Designing a minibinder against a MerR-type protein

The binder covers a broad, mostly helical surface of an HTH merR-type domain-containing protein from the Terrabacteria group. Tryptophans and phenylalanines are plentiful there, interspersed with charged and polar side chains.

Target sequence: MSDRTGSADAAAKAPHSIVDVARSAGVSSRTLRHYDAIGLLPATALGEGGLRRYDDRALVRLQRILLLRGLGLGLPEVARVLDGEQDDVTALRAHVGWLEQERDRLARQLAAVRTTITRIERGDDMTAHDTFDGFDQTRFKQEVEERWGADAWQRGQEWWSSQDTAAKGAFQAEQRAIAHDAAALAASGDGPTSAAGLALARRQLAWLGQAPGPGVTADRFRTLADMYVHDERFTQAYEWAGVGASAALRDAMHALADAGEV

The starting binder has 80 residues and forms two helices: SRRLRDLIDFKGDMLAEVAGMMELLAILERRLSDSDDDDDEEKREELKEAYDKAEDLYFKLYFIFLFNFFKELDEEDDDD

Folding the sequences together gives this model.
């Protein structure tokens, strides 16, 4: 049975392949797959072999995405503008405000780093005040609340604040110990289904399960595990302990979920 | 789906920012660890306190992330 008829129908509805769109727009196919995956730019149709295809409307939307991204808007802000929740001018003005705050934050960080370098080169002493001055916890709270509401911050903050110093220390120490044991697993070559691998994943599950909320399901556990490998910002939570720690932890977490223990 | 991806990007950037400061504070503390100077001992303690405050913030943000991450995954069952 030939798929030529199905391919011709998909091409008639959505004449632009992902490869052609990527080339003409100056982006990677990986970027376009990501935009589809997060719902920002859904593929119009799937052609033969599941190849993503796009119509002219999708190309117009892509051009808007790229314009707003080129002006520095994050993907969530771009999505809000495209969904009609803000007009373009209002979104850009808010983005200017955000950029000014980010510039000020980066300037403080840069000054702290430069001061540190200068003092190391001269042998001068540093104070904790000089080094830590650029952080303002209130900004993080405000930004979380502005984007996701007070509940997004409040329940996690209340839980964390209810923990005494010893309990906080224990949570922090366990995360470090999990990272060290993940690095040891990677170095050992024992594999994710070994006793060591499954024990490591059980510790991670227990550690995550202490967070307030609806609980940890197998799908959530797998999704989070994949982030430890695929997003450098989350990789650093474990990879500092040794090369391959994040991948070993991710694989052990999948093994535990596959074993039905999540 | 858009809310979950926004959460990941925003919280990931915040976590990376605090982790970078923790790393810097640890580097500064280690530089002073070989010193015999009494003034350096006081500065080492100040750096340890700053590190502890940054670590507290890091884990607070991480648990806030986890709560919202697991909540948003529940809500995405209906995105089809």
């Amino acid at each position: 049975m030939s798929d030529r008829t199905g391919s011709a129908d998909a091409a008639a509805k959505a004449p632009h392949s992902i490869v052609d769109v990527a080339r003409s727009a100056g982006v990677s196919s990986r970027t376009l797959r990501h935009y589809d995956a997060i719902g920002l730019l859904p593929a119009t149709a799937l052609g033969e072999g599941g190849l993503r295809r796009y119509d002219d409307r999708a190309l117009v939307r892509l051009q808007r995405i790229l314009l707003l991204r080129g002006l520095g808007l994050g993907l969530p802000e771009v999505a809000r503008v495209l969904d009609g929740e803000q007009d373009d001018v209002t979104a850009l003005r808010a983005h200017v405000g955000w950029l000014e705050q980010e510039r000020d934050r980066l300037a403080r960080q840069l000054a702290a780093v430069r001061t540190t370098i200068t003092r190391i080169e001269r042998g001068d002493d540093m104070t904790a005040h000089d080094t830590f001055d650029g952080f303002d916890q209130t900004r993080f709270k405000q930004e979380v609340e502005e984007r996701w509401g007070a509940d997004a911050w409040q329940r996690g903050q209340e839980w964390w604040s209810s923990q005494d110093t010893a309990a906080k220390g224990a949570f922090q120490a366990e995360q470090r110990a999990i990272a060290h044991d993940a690095a040891a697993l990677a170095a050992s070559g024992d594999g994710p289904t070994s006793a060591a691998g499954l024990a490591l994943a059980r510790r991670q599950l227990a550690w995550l399960g202490q967070a307030p909320g609806p609980g940890v399901t197998a799908d959530r556990f797998r999704t989070l595990a994949d982030m430890y490998v695929h997003d450098e910002r989350f990789t650093q939570a474990y990879e500092w302990a040794g090369v391959g720690a994040s991948a070993a932890l991710r694989d052990a977490m999948h093994a535990l979920a596959d074993a039905g223990e999540v | 789906s858009r809310r979950l991806r926004d959460l990941i990007d925003f919280k990931g950037d915040m976590l990376a920012e605090v982790a970078g400061m923790m790393e810097l504070l640890a580097i500064l503390e280690r530089r002073l660890s070989d010193s015999d100077d009494d003034d350096d001992e006081e500065k080492r303690e100040e750096l340890k306190e700053a590190y502890d405050k940054a670590e507290d913030l890091y884990f607070k943000l991480y648990f806030i992330f986890l709560f919202n991450f697991f909540k948003e995954l529940d809500e995405e069952d209906d995105d089809d």

Every statement about binding here is inferred from computed structures, and nothing is measured. Each round alters the running best and is compared with it.

What happens with Asp74Asn, in the tail after the binder's second helix? The design ranks higher and becomes the running best. Aspartate lies against target Pro214 and forms a salt bridge with target Arg220. Asparagine keeps the proline contact while resting against the arginine and hydrogen bonding to it, so a neutral amide appears sufficient.

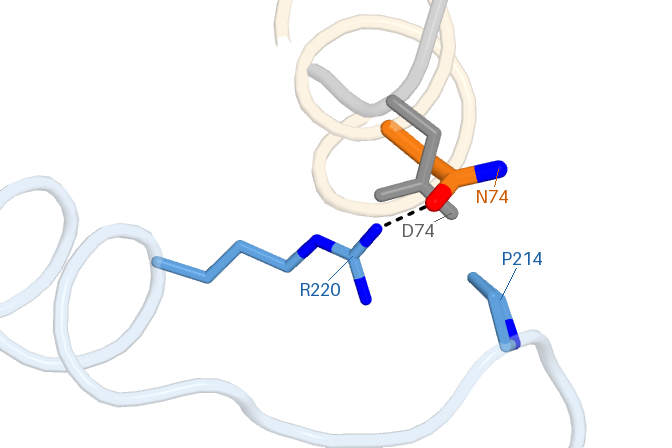
Asp74Asn beside target Pro214 and Arg220, with the old side chain gray, the new one orange and target residues blue. Here and below, any dashes link polar atoms that lie close in one sampled model; the text follows the consensus of the predictions, so the two can differ.

How does Asn68Thr, late in the second helix, fare? It ranks far lower and is discarded. Asparagine touches target Ala152 and hydrogen bonds to its backbone, whereas the variant cannot be placed reliably on the target. The shorter, branched threonine may be unable to reach that backbone.

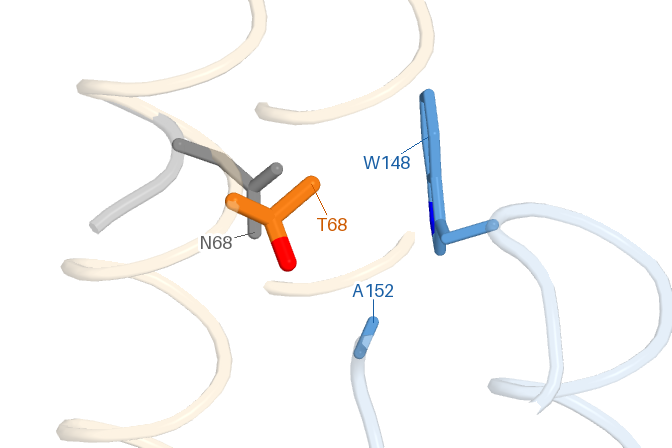
Asn68Thr near target Trp148 and Ala152.

What follows from combining Arg2Glu and Met14Ala in the first helix with Phe59His in the second? Predicted affinity falls sharply, and none is kept. Originally, binder Arg2 touches target Ile38, binder Met14 meets target Phe140, Glu143 and Val144, and binder Phe59 sits among target Trp160, Gln172, Gln175 and Trp207. The variant yields no trustworthy complex. Lost hydrophobic packing is a plausible cause, but no single substitution can be blamed.

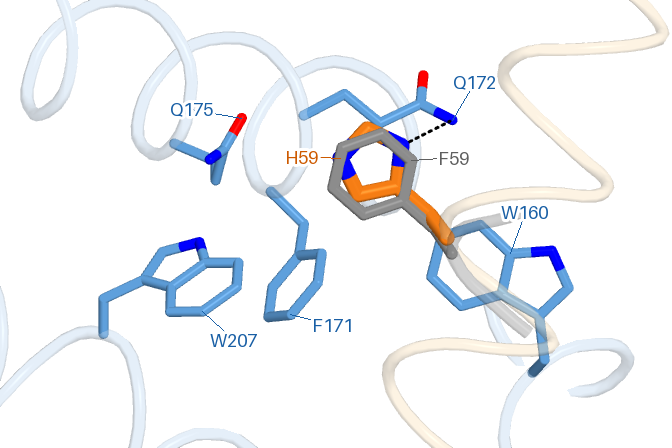
Phe59His among target Trp160, Gln172, Gln175 and Trp207.

What does Asp9Asn do in the first helix? It is computed to be unfavorable, so aspartate stays. Asparagine removes a like-charge approach to target Asp231 and keeps the backbone hydrogen bond to target Arg233, but the salt bridge to that arginine becomes a hydrogen bond. In this design, the charge pair seems to outweigh the repulsion.

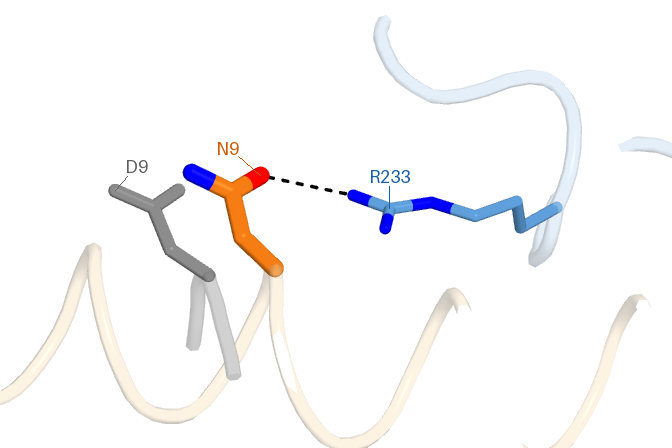
Asp9Asn beside target Arg233.

And Asp9Thr, at the same position? This also ranks worse and is dropped. Threonine retains only the backbone hydrogen bond to target Arg233, again suggesting a role for the salt bridge. Farther away, binder Leu28 loses contact with target Ile120.

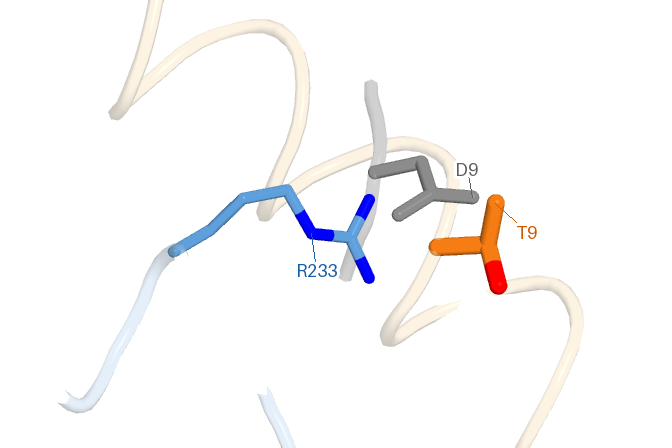
Asp9Thr beside target Arg233.

How does the design respond to Ala19Arg in the first helix, with Lys60Leu and Phe63Gly in the second? Predicted affinity rises, and all three enter the running best. Arginine lies against target Gln236, which alanine only grazes. Leucine gives up lysine's hydrogen bond to target Gln157 but nestles among target Trp153, Gln157 and Trp160, a largely aromatic setting suited to a nonpolar chain.

Glycine forfeits the phenylalanine's packing against target Trp159, Trp160, Trp207 and Ala211, which would ordinarily seem costly. Meanwhile, binder Phe59 gains target Phe171, and binder Phe65 trades target Met227 for Leu224. Such repacking may compensate, but this round cannot show whether glycine helps or is merely tolerated.

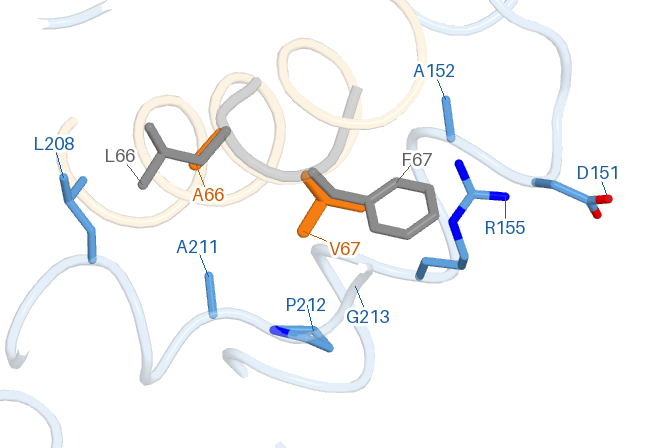
Leu66Ala and Phe67Val near target Arg155, Leu208, Pro212 and Gly213.

The preceding result is the seventh round. What of the sixth, which applies Leu66Ala and Phe67Val in the second helix and Asp77Ser in the tail to the design carrying only Asp74Asn? It is far inferior by the score and is set aside. Before the change, binder Leu66 contacts target Leu208 and Leu224, binder Phe67 covers target Arg155, Pro212 and Gly213, and binder Asp77 pairs with target Arg220. Afterward, no dependable arrangement is predicted. The smaller hydrophobic side chains, the missing charge or both could be responsible.

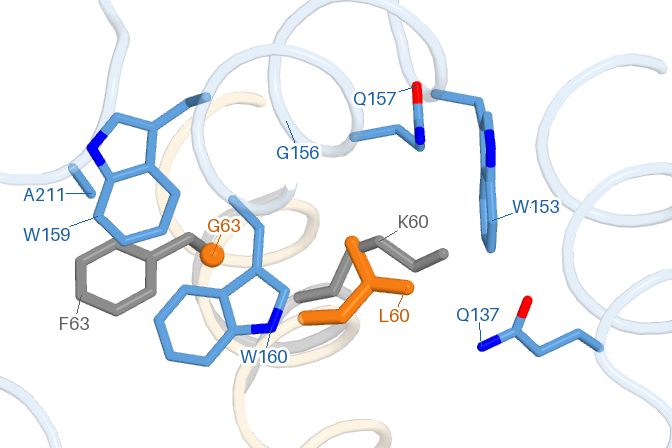
Lys60Leu and Phe63Gly near target Trp153, Gln157, Trp159 and Trp160.

What comes of adding Lys11Phe and Val18Ala, both in the first helix, to the seventh round's design? The pair ranks better and is carried forward. Lysine touches target Val144, while phenylalanine also reaches target Trp148. Alanine surrenders valine's packing against target Phe135 and Phe140, only brushing the former. Binder Leu24 and Leu28 gain target Thr131, and binder Leu25 gains target Phe132. The added aromatic contact is a reasonable explanation, though the substitutions are not tested separately.

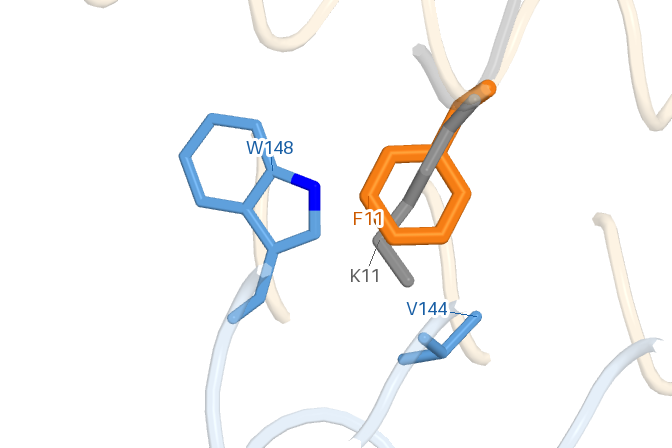
Lys11Phe beside target Val144 and Trp148.

Do Arg3Lys and Leu7Ile, early in the first helix, make a difference? The rank is about the same, and the running best stands. Both positions touch target Trp148 before and after, consistent with swaps that preserve charge and hydrophobicity, respectively.

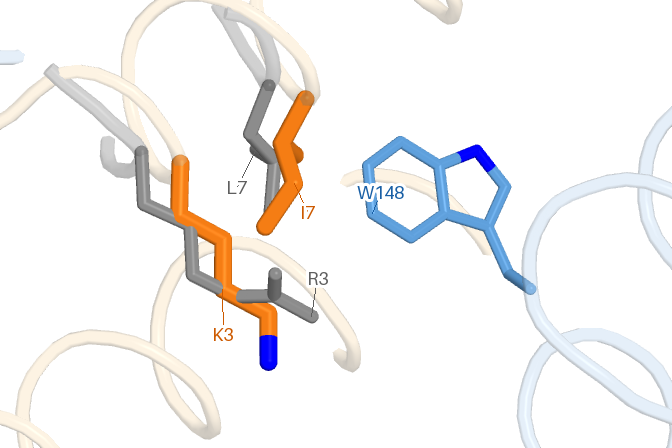
Arg3Lys and Leu7Ile beside target Trp148.

What about Ala16His in the first helix with Ala50Trp in the second? Predicted affinity is essentially unchanged, and neither is adopted. Histidine stays against target Arg233 and adds a hydrogen bond to target Gln236. Tryptophan keeps target Phe132 and adds target Ala128. However, binder Lys53 leaves target Phe132 and binder Tyr62 loses its hydrogen bond to target Tyr228, so gains and losses may cancel.

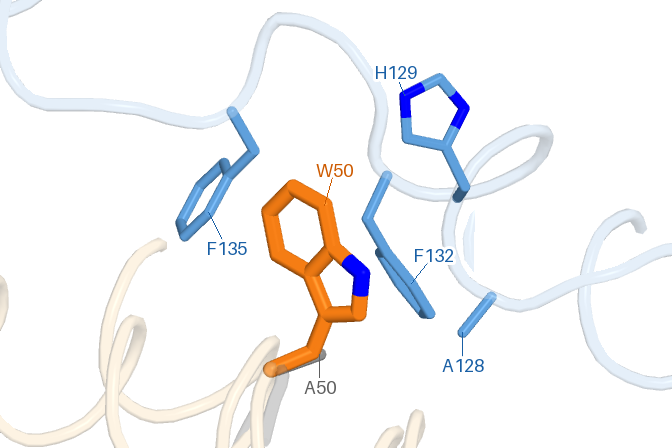
Ala50Trp near target Ala128 and Phe132.

Where do Phe11Leu and Leu60Ile, one in each helix, leave the design? It ranks lower, so both are rejected. Leucine at position 11 scarcely reaches target Val144 and Trp148. Isoleucine at 60 remains against target Trp153, Gln157 and Trp160, exchanging target Gln137 for Gly156. Binder Glu55 also loses its salt bridge to target Arg176. The missing ring may matter, but so may the altered branching at 60.

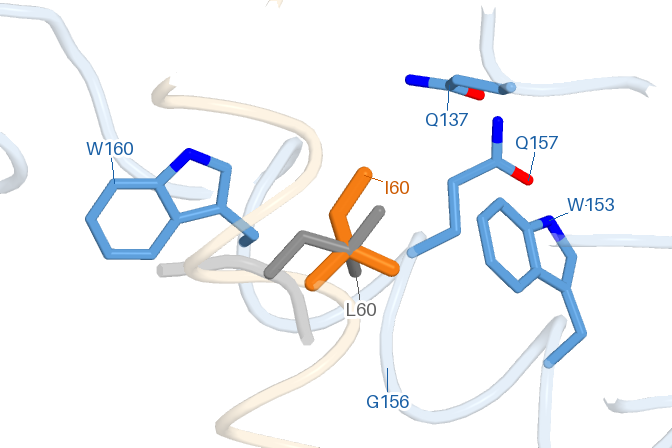
Leu60Ile among target Gln137, Trp153, Gly156, Gln157 and Trp160.

What is the effect of Leu57Val in the second helix? The design ranks about level, and leucine is retained. Valine loses target Asp136 and Gln137 but still meets target Phe135 and Phe140, suggesting that the aromatic neighbors matter more.

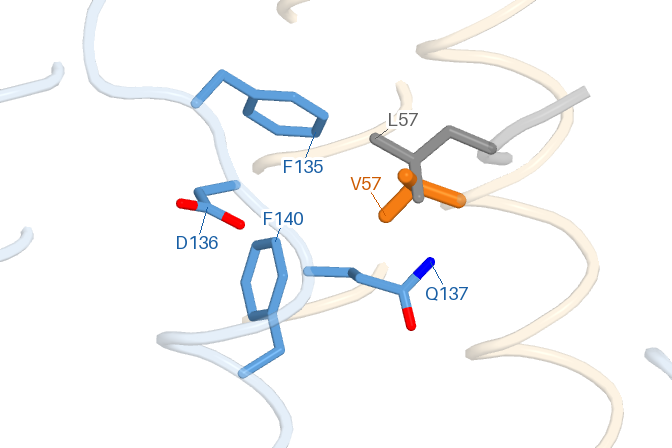
Leu57Val near target Phe135, Asp136, Gln137 and Phe140.

How do Asp13Gln in the first helix and Ile64Val in the second compare with the running best? They roughly tie with it and are not kept. Glutamine loses the salt bridge to target Arg233, while valine preserves isoleucine's contacts with target Trp153 and Gly156. That salt bridge appears dispensable in this combination.

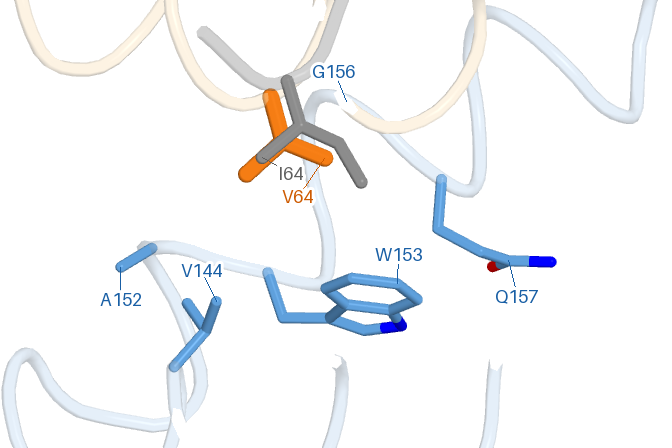
Ile64Val beside target Trp153 and Gly156.

What if Asp9Asn returns, now with Asp39Asn in the second helix? Predicted affinity hardly moves, and the running best is unchanged. Position 39 has no stable target contact either way. Position 9 again exchanges its salt bridge to target Arg233 for a hydrogen bond. The contacts do not explain why the earlier penalty is absent.

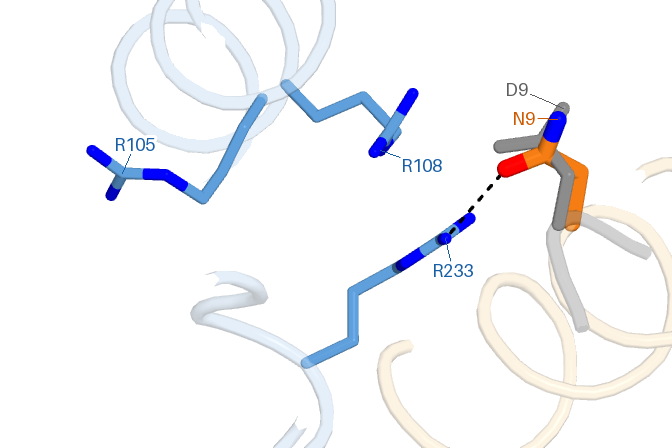
Asp9Asn with target Arg105, Arg108 and Arg233.

The overall best comes from the eighth round and ranks far higher than the start, with a confidently predicted interface. It carries Lys11Phe, Val18Ala, Ala19Arg, Lys60Leu, Phe63Gly and Asp74Asn.

Final sequence: SRRLRDLIDFFGDMLAEARGMMELLAILERRLSDSDDDDDEEKREELKEAYDKAEDLYFLLYGIFLFNFFKELNEEDDDD

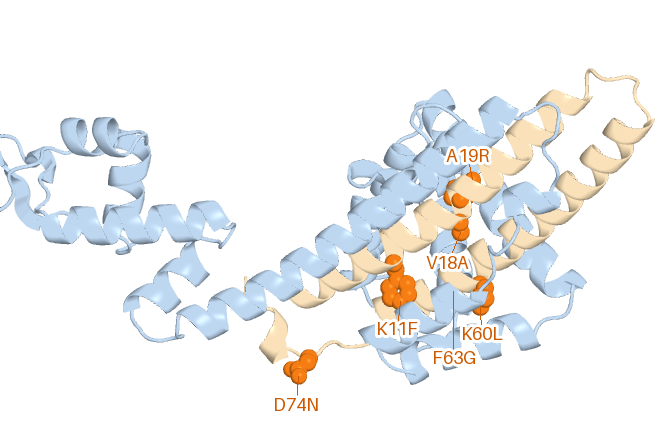
The final complex, with the target pale blue, the binder pale orange and side chains that differ from the start as orange spheres.

Against this target, the predictions favor a broad hydrophobic face. Binder Phe11 meets target Val144 and Trp148, and binder Leu60 meets target Trp153 and Trp160. Binder Met14, Phe59, Leu66 and Phe67 also seem worth preserving, although the evidence for all six positions comes from combined substitutions. Among polar binder residues, the predictions favor Asn68 for its bond to the target backbone, Asn74 even though its contacts do not persist in the final model, and, less consistently, Asp9 opposite target Arg233.

Binder positions 57 and 64 tolerate valine, and small residues at 18 and 63 are acceptable alongside their accompanying substitutions. Extra bulk at 16 and 50 brings no computed gain. The changes to avoid are threonine at 9 or 68, leucine at 11 paired with isoleucine at 60, and combinations that strip hydrophobic surface from 14 and 59 or from 66 and 67.